Interviewer: What surface does the binder cover?

Designer: Strands and loops mixing charged and hydrophobic side chains, on a large polyvalent protein associated domain-containing protein from Oscillospiraceae. Every structure and outcome here is computed, not measured.

Interviewer: The target sequence is: MILTINEDAYRFKTLSEFKSSMSRGGDVEFKWKGTDYTLSSIWPNEKMKFSIGPCTRVEKDCTVYDTVDELLEYKVGGDRLRDIITQAEIIDRTL

The starting nanobody, numbered sequentially, is: QVQLQESGGGLVQPGGSLRLSCAASGLIFFLHTRSWYRQAPGKERELVATTDVFGTSLQYADSVKGRFTISRDNAKNTVSLQMNSLKPEDTAVYYCNLEKRLYDGPLHYWGQGTQVTVSS

Predicted structure:
Amino acid sequence: MILTINEDAYRFKTLSEFKSSMSRGGDVEFKWKGTDYTLSSIWPNEKMKFSIGPCTRVEKDCTVYDTVDELLEYKVGGDRLRDIITQAEIIDRTL
Amino acid sequence: QVQLQESGGGLVQPGGSLRLSCAASGLIFFLHTRSWYRQAPGKERELVATTDVFGTSLQYADSVKGRFTISRDNAKNTVSLQMNSLKPEDTAVYYCNLEKRLYDGPLHYWGQGTQVTVSS
Repeated sequence: MILTINEDAYRFKTLSEFKSSMSRGGDVEFKWKGTDYTLSSIWPNEKMKFSIGPCTRVEKDCTVYDTVDELLEYKVGGDRLRDIITQAEIIDRTL
Repeated sequence: QVQLQESGGGLVQPGGSLRLSCAASGLIFFLHTRSWYRQAPGKERELVATTDVFGTSLQYADSVKGRFTISRDNAKNTVSLQMNSLKPEDTAVYYCNLEKRLYDGPLHYWGQGTQVTVSS
């Protein structure tokens, strides 16, 4: 019962909620079609940017975007992030 | 959620060495600034060593430069502190810290601490 509450707290119900979380500087770990992805705000040269890729520890596997709108066009296994993020399993995120 | 567990503390003679380790679980470890702090009895907690998100900047307290080395292993979600040429003034509880920069301020995560005692 308690675990169900935590899963609901992580889920993004709307794209607006997702954009707000990312603009605040939040991080997300999510699963889509059996693959884990890492999505992060980062601060190169004091400017917030957004990094996304499969859950790996290798920087070259990540793509960096300047804006959340550009980030939303990232292809997650052939699907656009904007189309799937509200339905994806959120493993963990900044609340 | 992020959880941190320190290990490697203990009693050592002056001139000896210890290696502290901090294992992290939860949200992506490599996306946080990683630091070691210490607190001796009656003193405020002080920064000992830090490495930024990408490992491109390493900072050390003046009192430990040349003797301590911070390192990380992103594959194992760990950060370590190699402490060489230990002195009695290094005696303290050592804490692992992760920091995530947010728009409205930093978010810190702390371990429970591990005791380091340097004594004859």

Assuming a variant with R34M and Y103V were built, would it beat the start?

Designer: Most likely, yes, by the prediction. Binder position 34 has no stable target contact either way. In CDR3, V103 keeps tyrosine's backbone hydrogen bond and contact with target R24 and adds target W43 and M48, plausible partners for a compact hydrophobe. Neither mutation gets sole credit, and both carry forward.

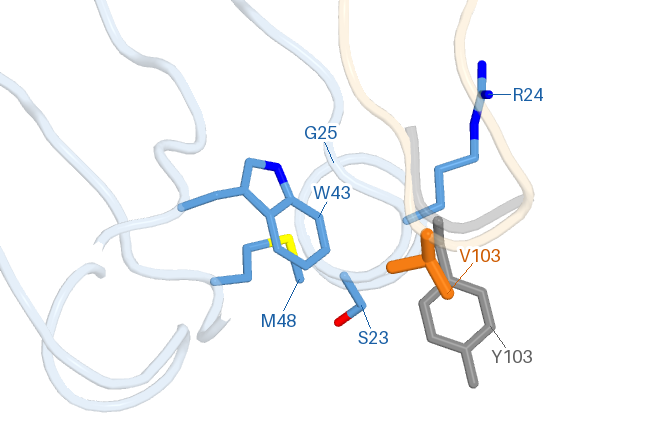
Y103V near target R24, W43 and M48, with the old side chain gray, the new orange and the target blue. In every panel, a dashed line is a polar contact in that particular model; the text follows the consensus of the predictions, so the two can differ.

Interviewer: How would L27S with V53E change engagement?

Designer: It strengthens predicted engagement. In CDR1, leucine merely rests against target E29 and D92, while serine hydrogen-bonds to both, which may suit these acids better. Binder F29 also gains contacts, and position 53 has no stable contact before or after. The pair joins the running best.

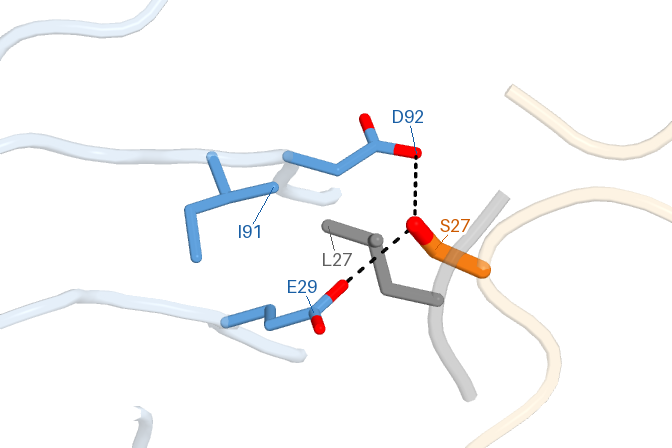
L27S beside target E29 and D92.

Interviewer: True or false: the S27H variant binds less tightly than the running best.

Designer: True, as modelled. Histidine keeps the hydrogen bond to target E29 but loses the one to D92, perhaps because its ring is harder to position. Serine stays.

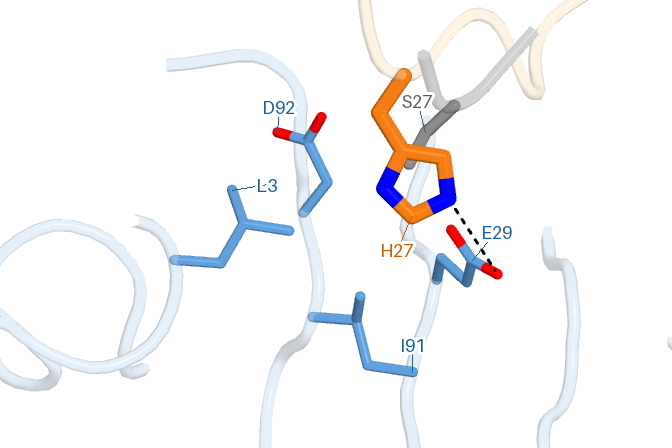
S27H beside target E29 and D92.

Interviewer: Does it bind better with F30L and R101K?

Designer: No, worse in the prediction. Binder residue 30 trades target D27 for S40, and the pose shifts. K101 retains arginine's contact with target W43 and salt bridge to E46, so keeping that charge doesn't guarantee the fit.

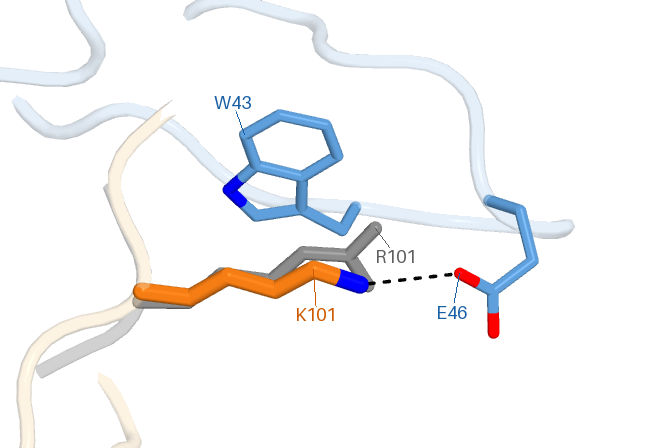
R101K beside target W43 and E46.

Interviewer: Should I worry that F29S with L107R might wreck binding?

Designer: Yes, predicted binding is far worse, with no reliable placement of the binder. Its F29 lies across target D27, V28, E29 and T38, whereas L107 only grazes target T94. Losing the ring is the likelier cause, though this step can't separate them.

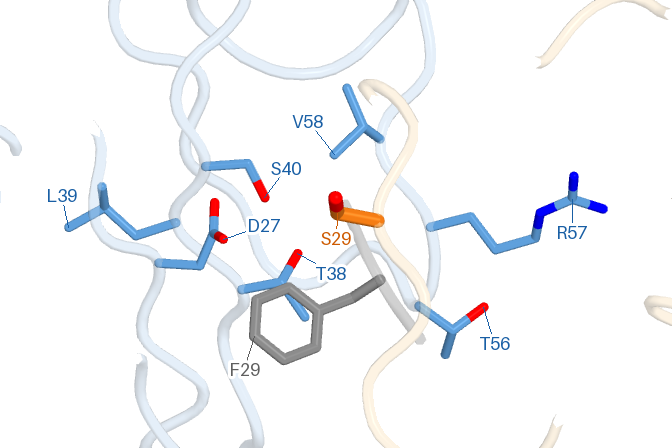
F29S overlaid on the earlier pose, near target D27 and T38.

Interviewer: If built, would the R101Y variant beat the running best?

Designer: Probably not; it is predicted to fall far short. Tyrosine still touches target W43 and adds a backbone hydrogen bond there, but the E46 salt bridge goes and the pose shifts. A neutral ring seems a poor substitute for the charge.

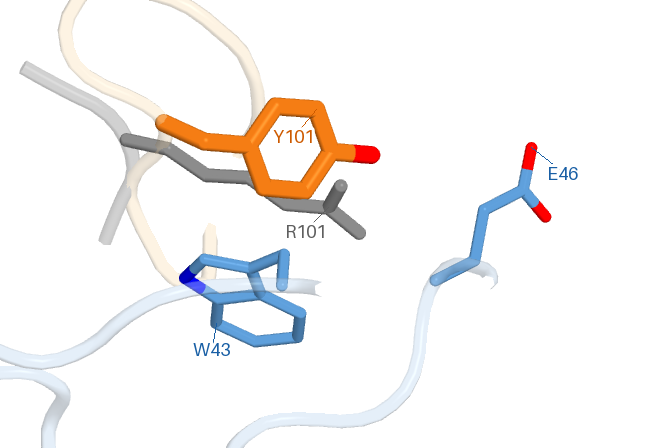
R101Y beside target W43 and E46.

Interviewer: What would F29V with R101F do to engagement?

Designer: Weaken it greatly in the model, leaving the pose uncertain. Valine shrinks the binder's CDR1 ring, and phenylalanine cannot form a salt bridge with target E46. Either could be responsible.

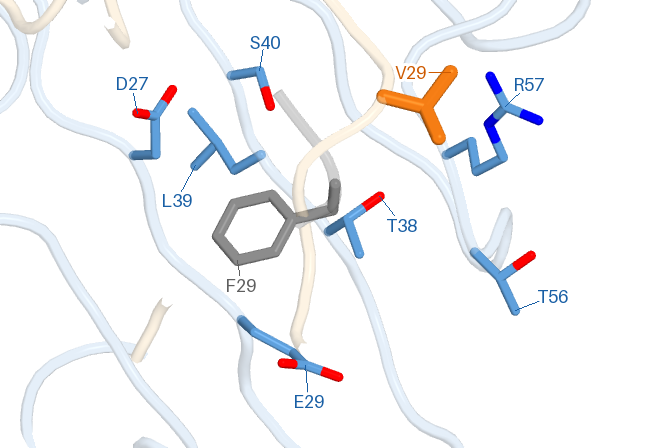
F29V overlaid on the earlier pose, near target D27, E29 and T38.

Interviewer: True or false: L102Y loosens binding.

Designer: False; predicted binding is far tighter. Leucine touches target R24 and G25. Tyrosine keeps G25, reaches T94 and hydrogen-bonds to D27, so it probably works by combining a flat ring with a polar group. Binder F29 gains target D92 and R93, and binder L31 gains a backbone hydrogen bond to target S40, although binder S27 loses its bond to target E29. This becomes the running best.

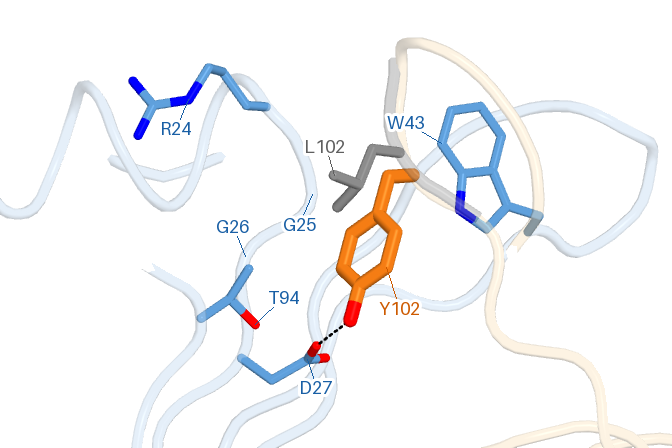
L102Y among target G25, D27 and T94.

Interviewer: Is binding better with F30H and L31S?

Designer: No, it is predicted to be far worse, without a dependable pose. Binder F30 touches target D27, and L31 nestles against target S40, I42 and R57. Making both more polar plausibly sacrifices that packing.

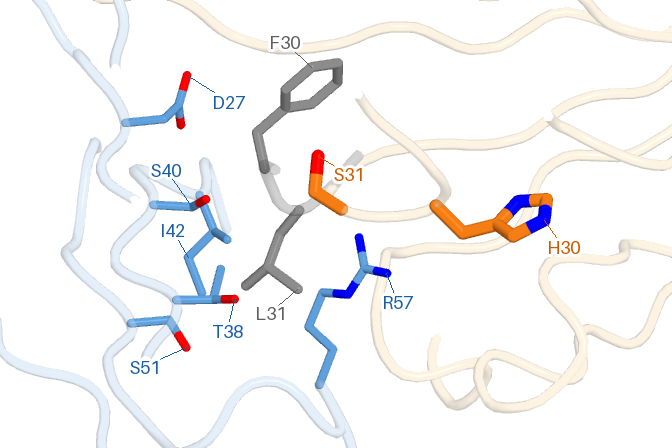
L31S and F30H overlaid on the earlier pose, near target D27, S40, I42 and R57.

Interviewer: I'm worried about R101H. Should I be?

Designer: Yes, binding is predicted to worsen. Histidine keeps the contact and backbone hydrogen bond with target W43 but loses the E46 salt bridge, presumably being shorter and mostly uncharged.

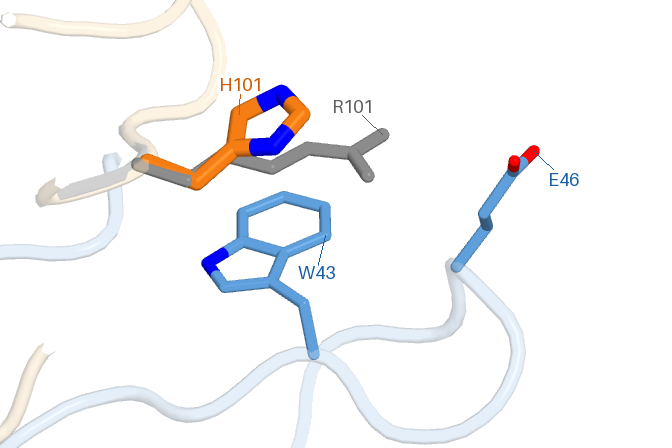
R101H beside target W43 and E46.

Interviewer: Would a variant with F30M and F54Y outdo the running best?

Designer: Probably not; it should fall far short, as the model finds no trustworthy pose. Methionine removes the ring touching target D27. In CDR2, F54 meets target V58, E59 and C62, where an added hydroxyl might not fit. The blame can't be divided.

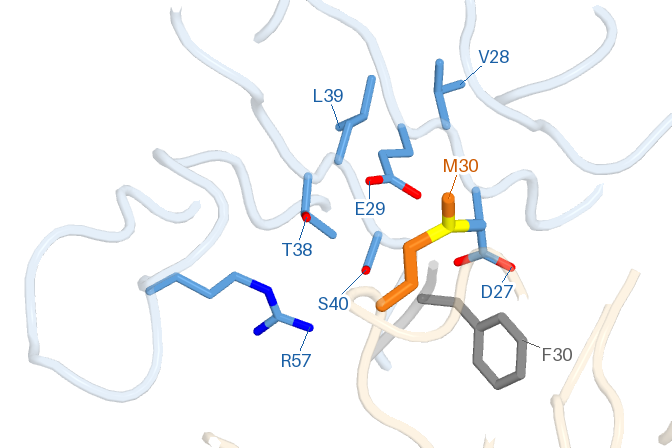
F30M near target D27, T38 and S40.

Interviewer: How would R101M and Y102L affect engagement?

Designer: They weaken predicted engagement sharply, and no clear pose emerges. These side chains can supply neither the salt bridge to target E46 nor the hydrogen bond to target D27, which probably both matter.

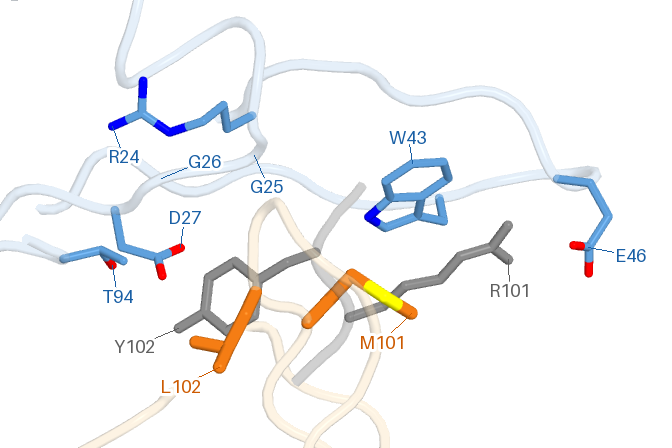
Y102L and R101M overlaid on the earlier pose, near target D27, W43 and E46.

Interviewer: True or false: V103A with H108N binds less tightly.

Designer: False; predicted binding is roughly equal. Alanine loses target W43 and M48 but retains R24 and the backbone hydrogen bond, while binder position 108 still has no stable contact. Valine's extra reach may be dispensable, or offset by new contacts from binder F29. The running best stands.

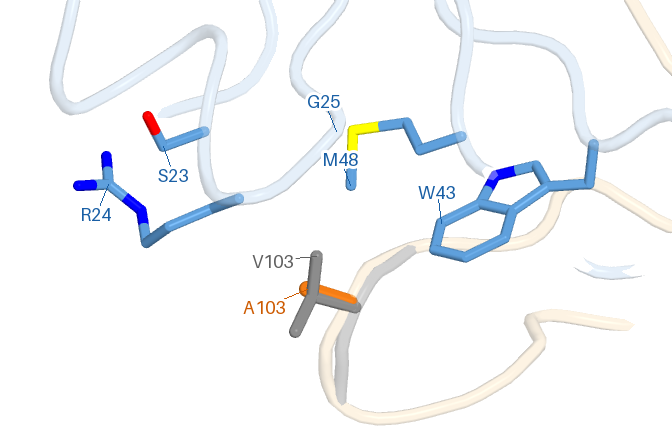
V103A near target R24, W43 and M48.

Interviewer: Do F29Y and F54Y improve binding?

Designer: No, the prediction is far worse, with placement unresolved. Binder F29 now lies against target D27, E29, D92 and R93, and F54 against V58, E59 and C62. Each only gains a hydroxyl, and those contacts don't reveal which is unwelcome.

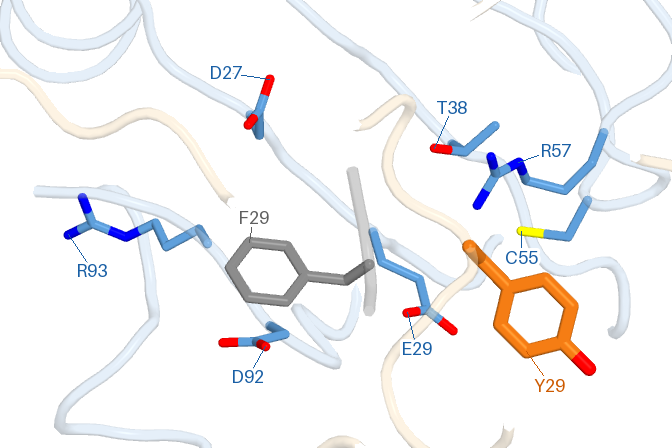
F29Y near target D27, E29, D92 and R93.

Interviewer: Is F29N with Y102I cause for worry?

Designer: Yes, binding is predicted to worsen greatly, with no convincing pose. Both rings go, and isoleucine cannot replace tyrosine's hydrogen bond to target D27, so the binder likely loses packing and polar support together.

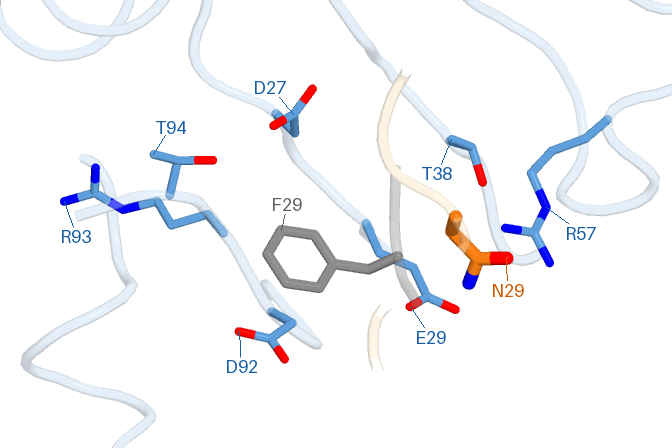
F29N overlaid on the earlier pose, near target D27, E29, D92 and R93.

Interviewer: Suppose L31N and R101K were built in. Would that beat the running best?

Designer: Probably not; the prediction is far weaker and the pose uncertain. Asparagine puts a polar group where leucine meets target I42. Lysine keeps the charge but lacks arginine's flat, hydrogen-bonding tip. Either might hurt.

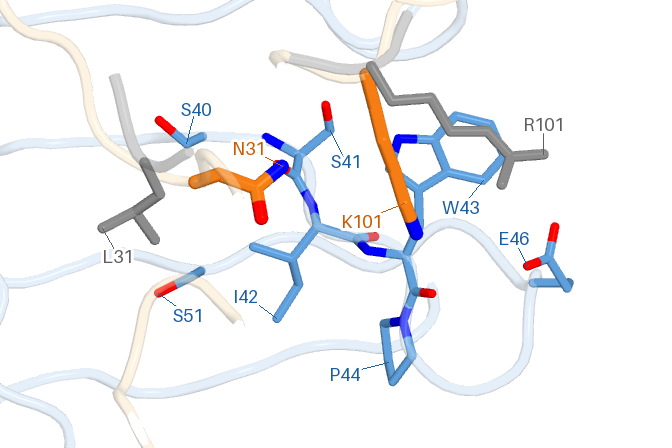
L31N and R101K overlaid on the earlier pose, near target S40, I42, W43 and E46.

Interviewer: How would Y102Q change engagement?

Designer: It weakens predicted engagement greatly. Glutamine only brushes target R24, G25, W43 and T94, the D27 hydrogen bond disappears, and binder L31 and F54 lose contacts. Polarity without the ring appears insufficient.

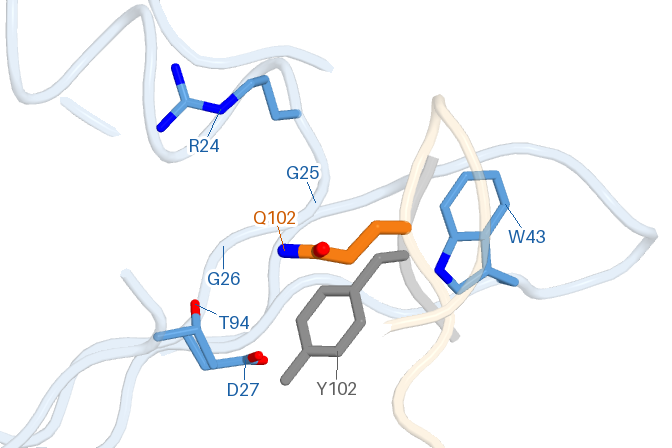
Y102Q near target G25, D27 and T94.

Interviewer: True or false: F29W with R101H binds less tightly.

Designer: True, far less in the prediction, with no settled pose. R101H alone loses the salt bridge to target E46 but does less harm, suggesting that tryptophan adds trouble, perhaps through bulk.

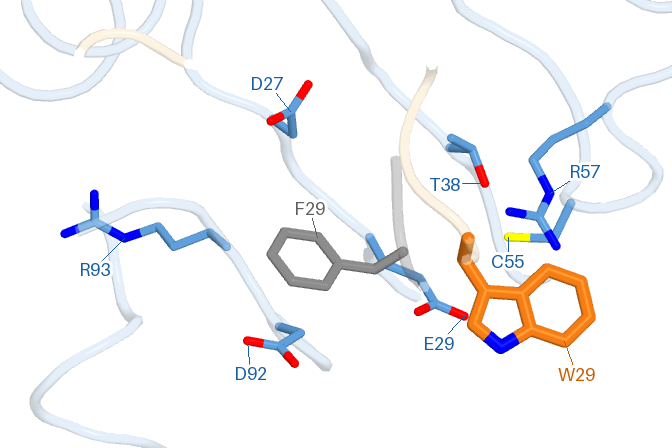
F29W overlaid on the earlier pose, near target D27, E29, D92 and R93.

Interviewer: Which design is best overall?

Designer: The one carrying L27S, R34M, V53E, Y103V and L102Y, with a confidently modelled interface and far better predicted binding than the start: QVQLQESGGGLVQPGGSLRLSCAASGSIFFLHTMSWYRQAPGKERELVATTDEFGTSLQYADSVKGRFTISRDNAKNTVSLQMNSLKPEDTAVYYCNLEKRYVDGPLHYWGQGTQVTVSS

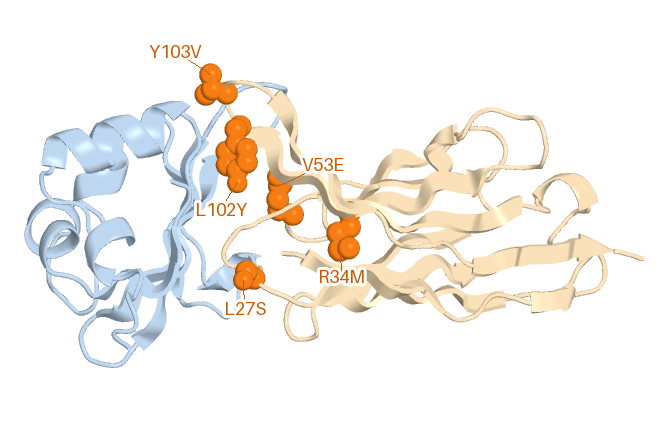
The final complex, target pale blue and binder pale orange, with side chains that differ from the start as orange spheres.

Interviewer: So what does this target want?

Designer: In the binder's CDR3, the predictions favor tyrosine at 102, hydrogen-bonding to target D27, and arginine at 101, against target W43 and E46. Single mutations support both. K100, never varied, also salt-bridges to target D27. Position 103 pairs its backbone with target R24, and valine or alanine seems to serve.

In CDR1 and CDR2, they favor keeping F29 and F30 by target D27, L31 by target I42, and F54 by target V58 and C62, though these are only tested in paired mutations. Serine fares better than histidine at binder position 27.

They argue against removing the charge at 101, losing the ring at 102, or assuming that similar side chains are interchangeable at those hydrophobic positions.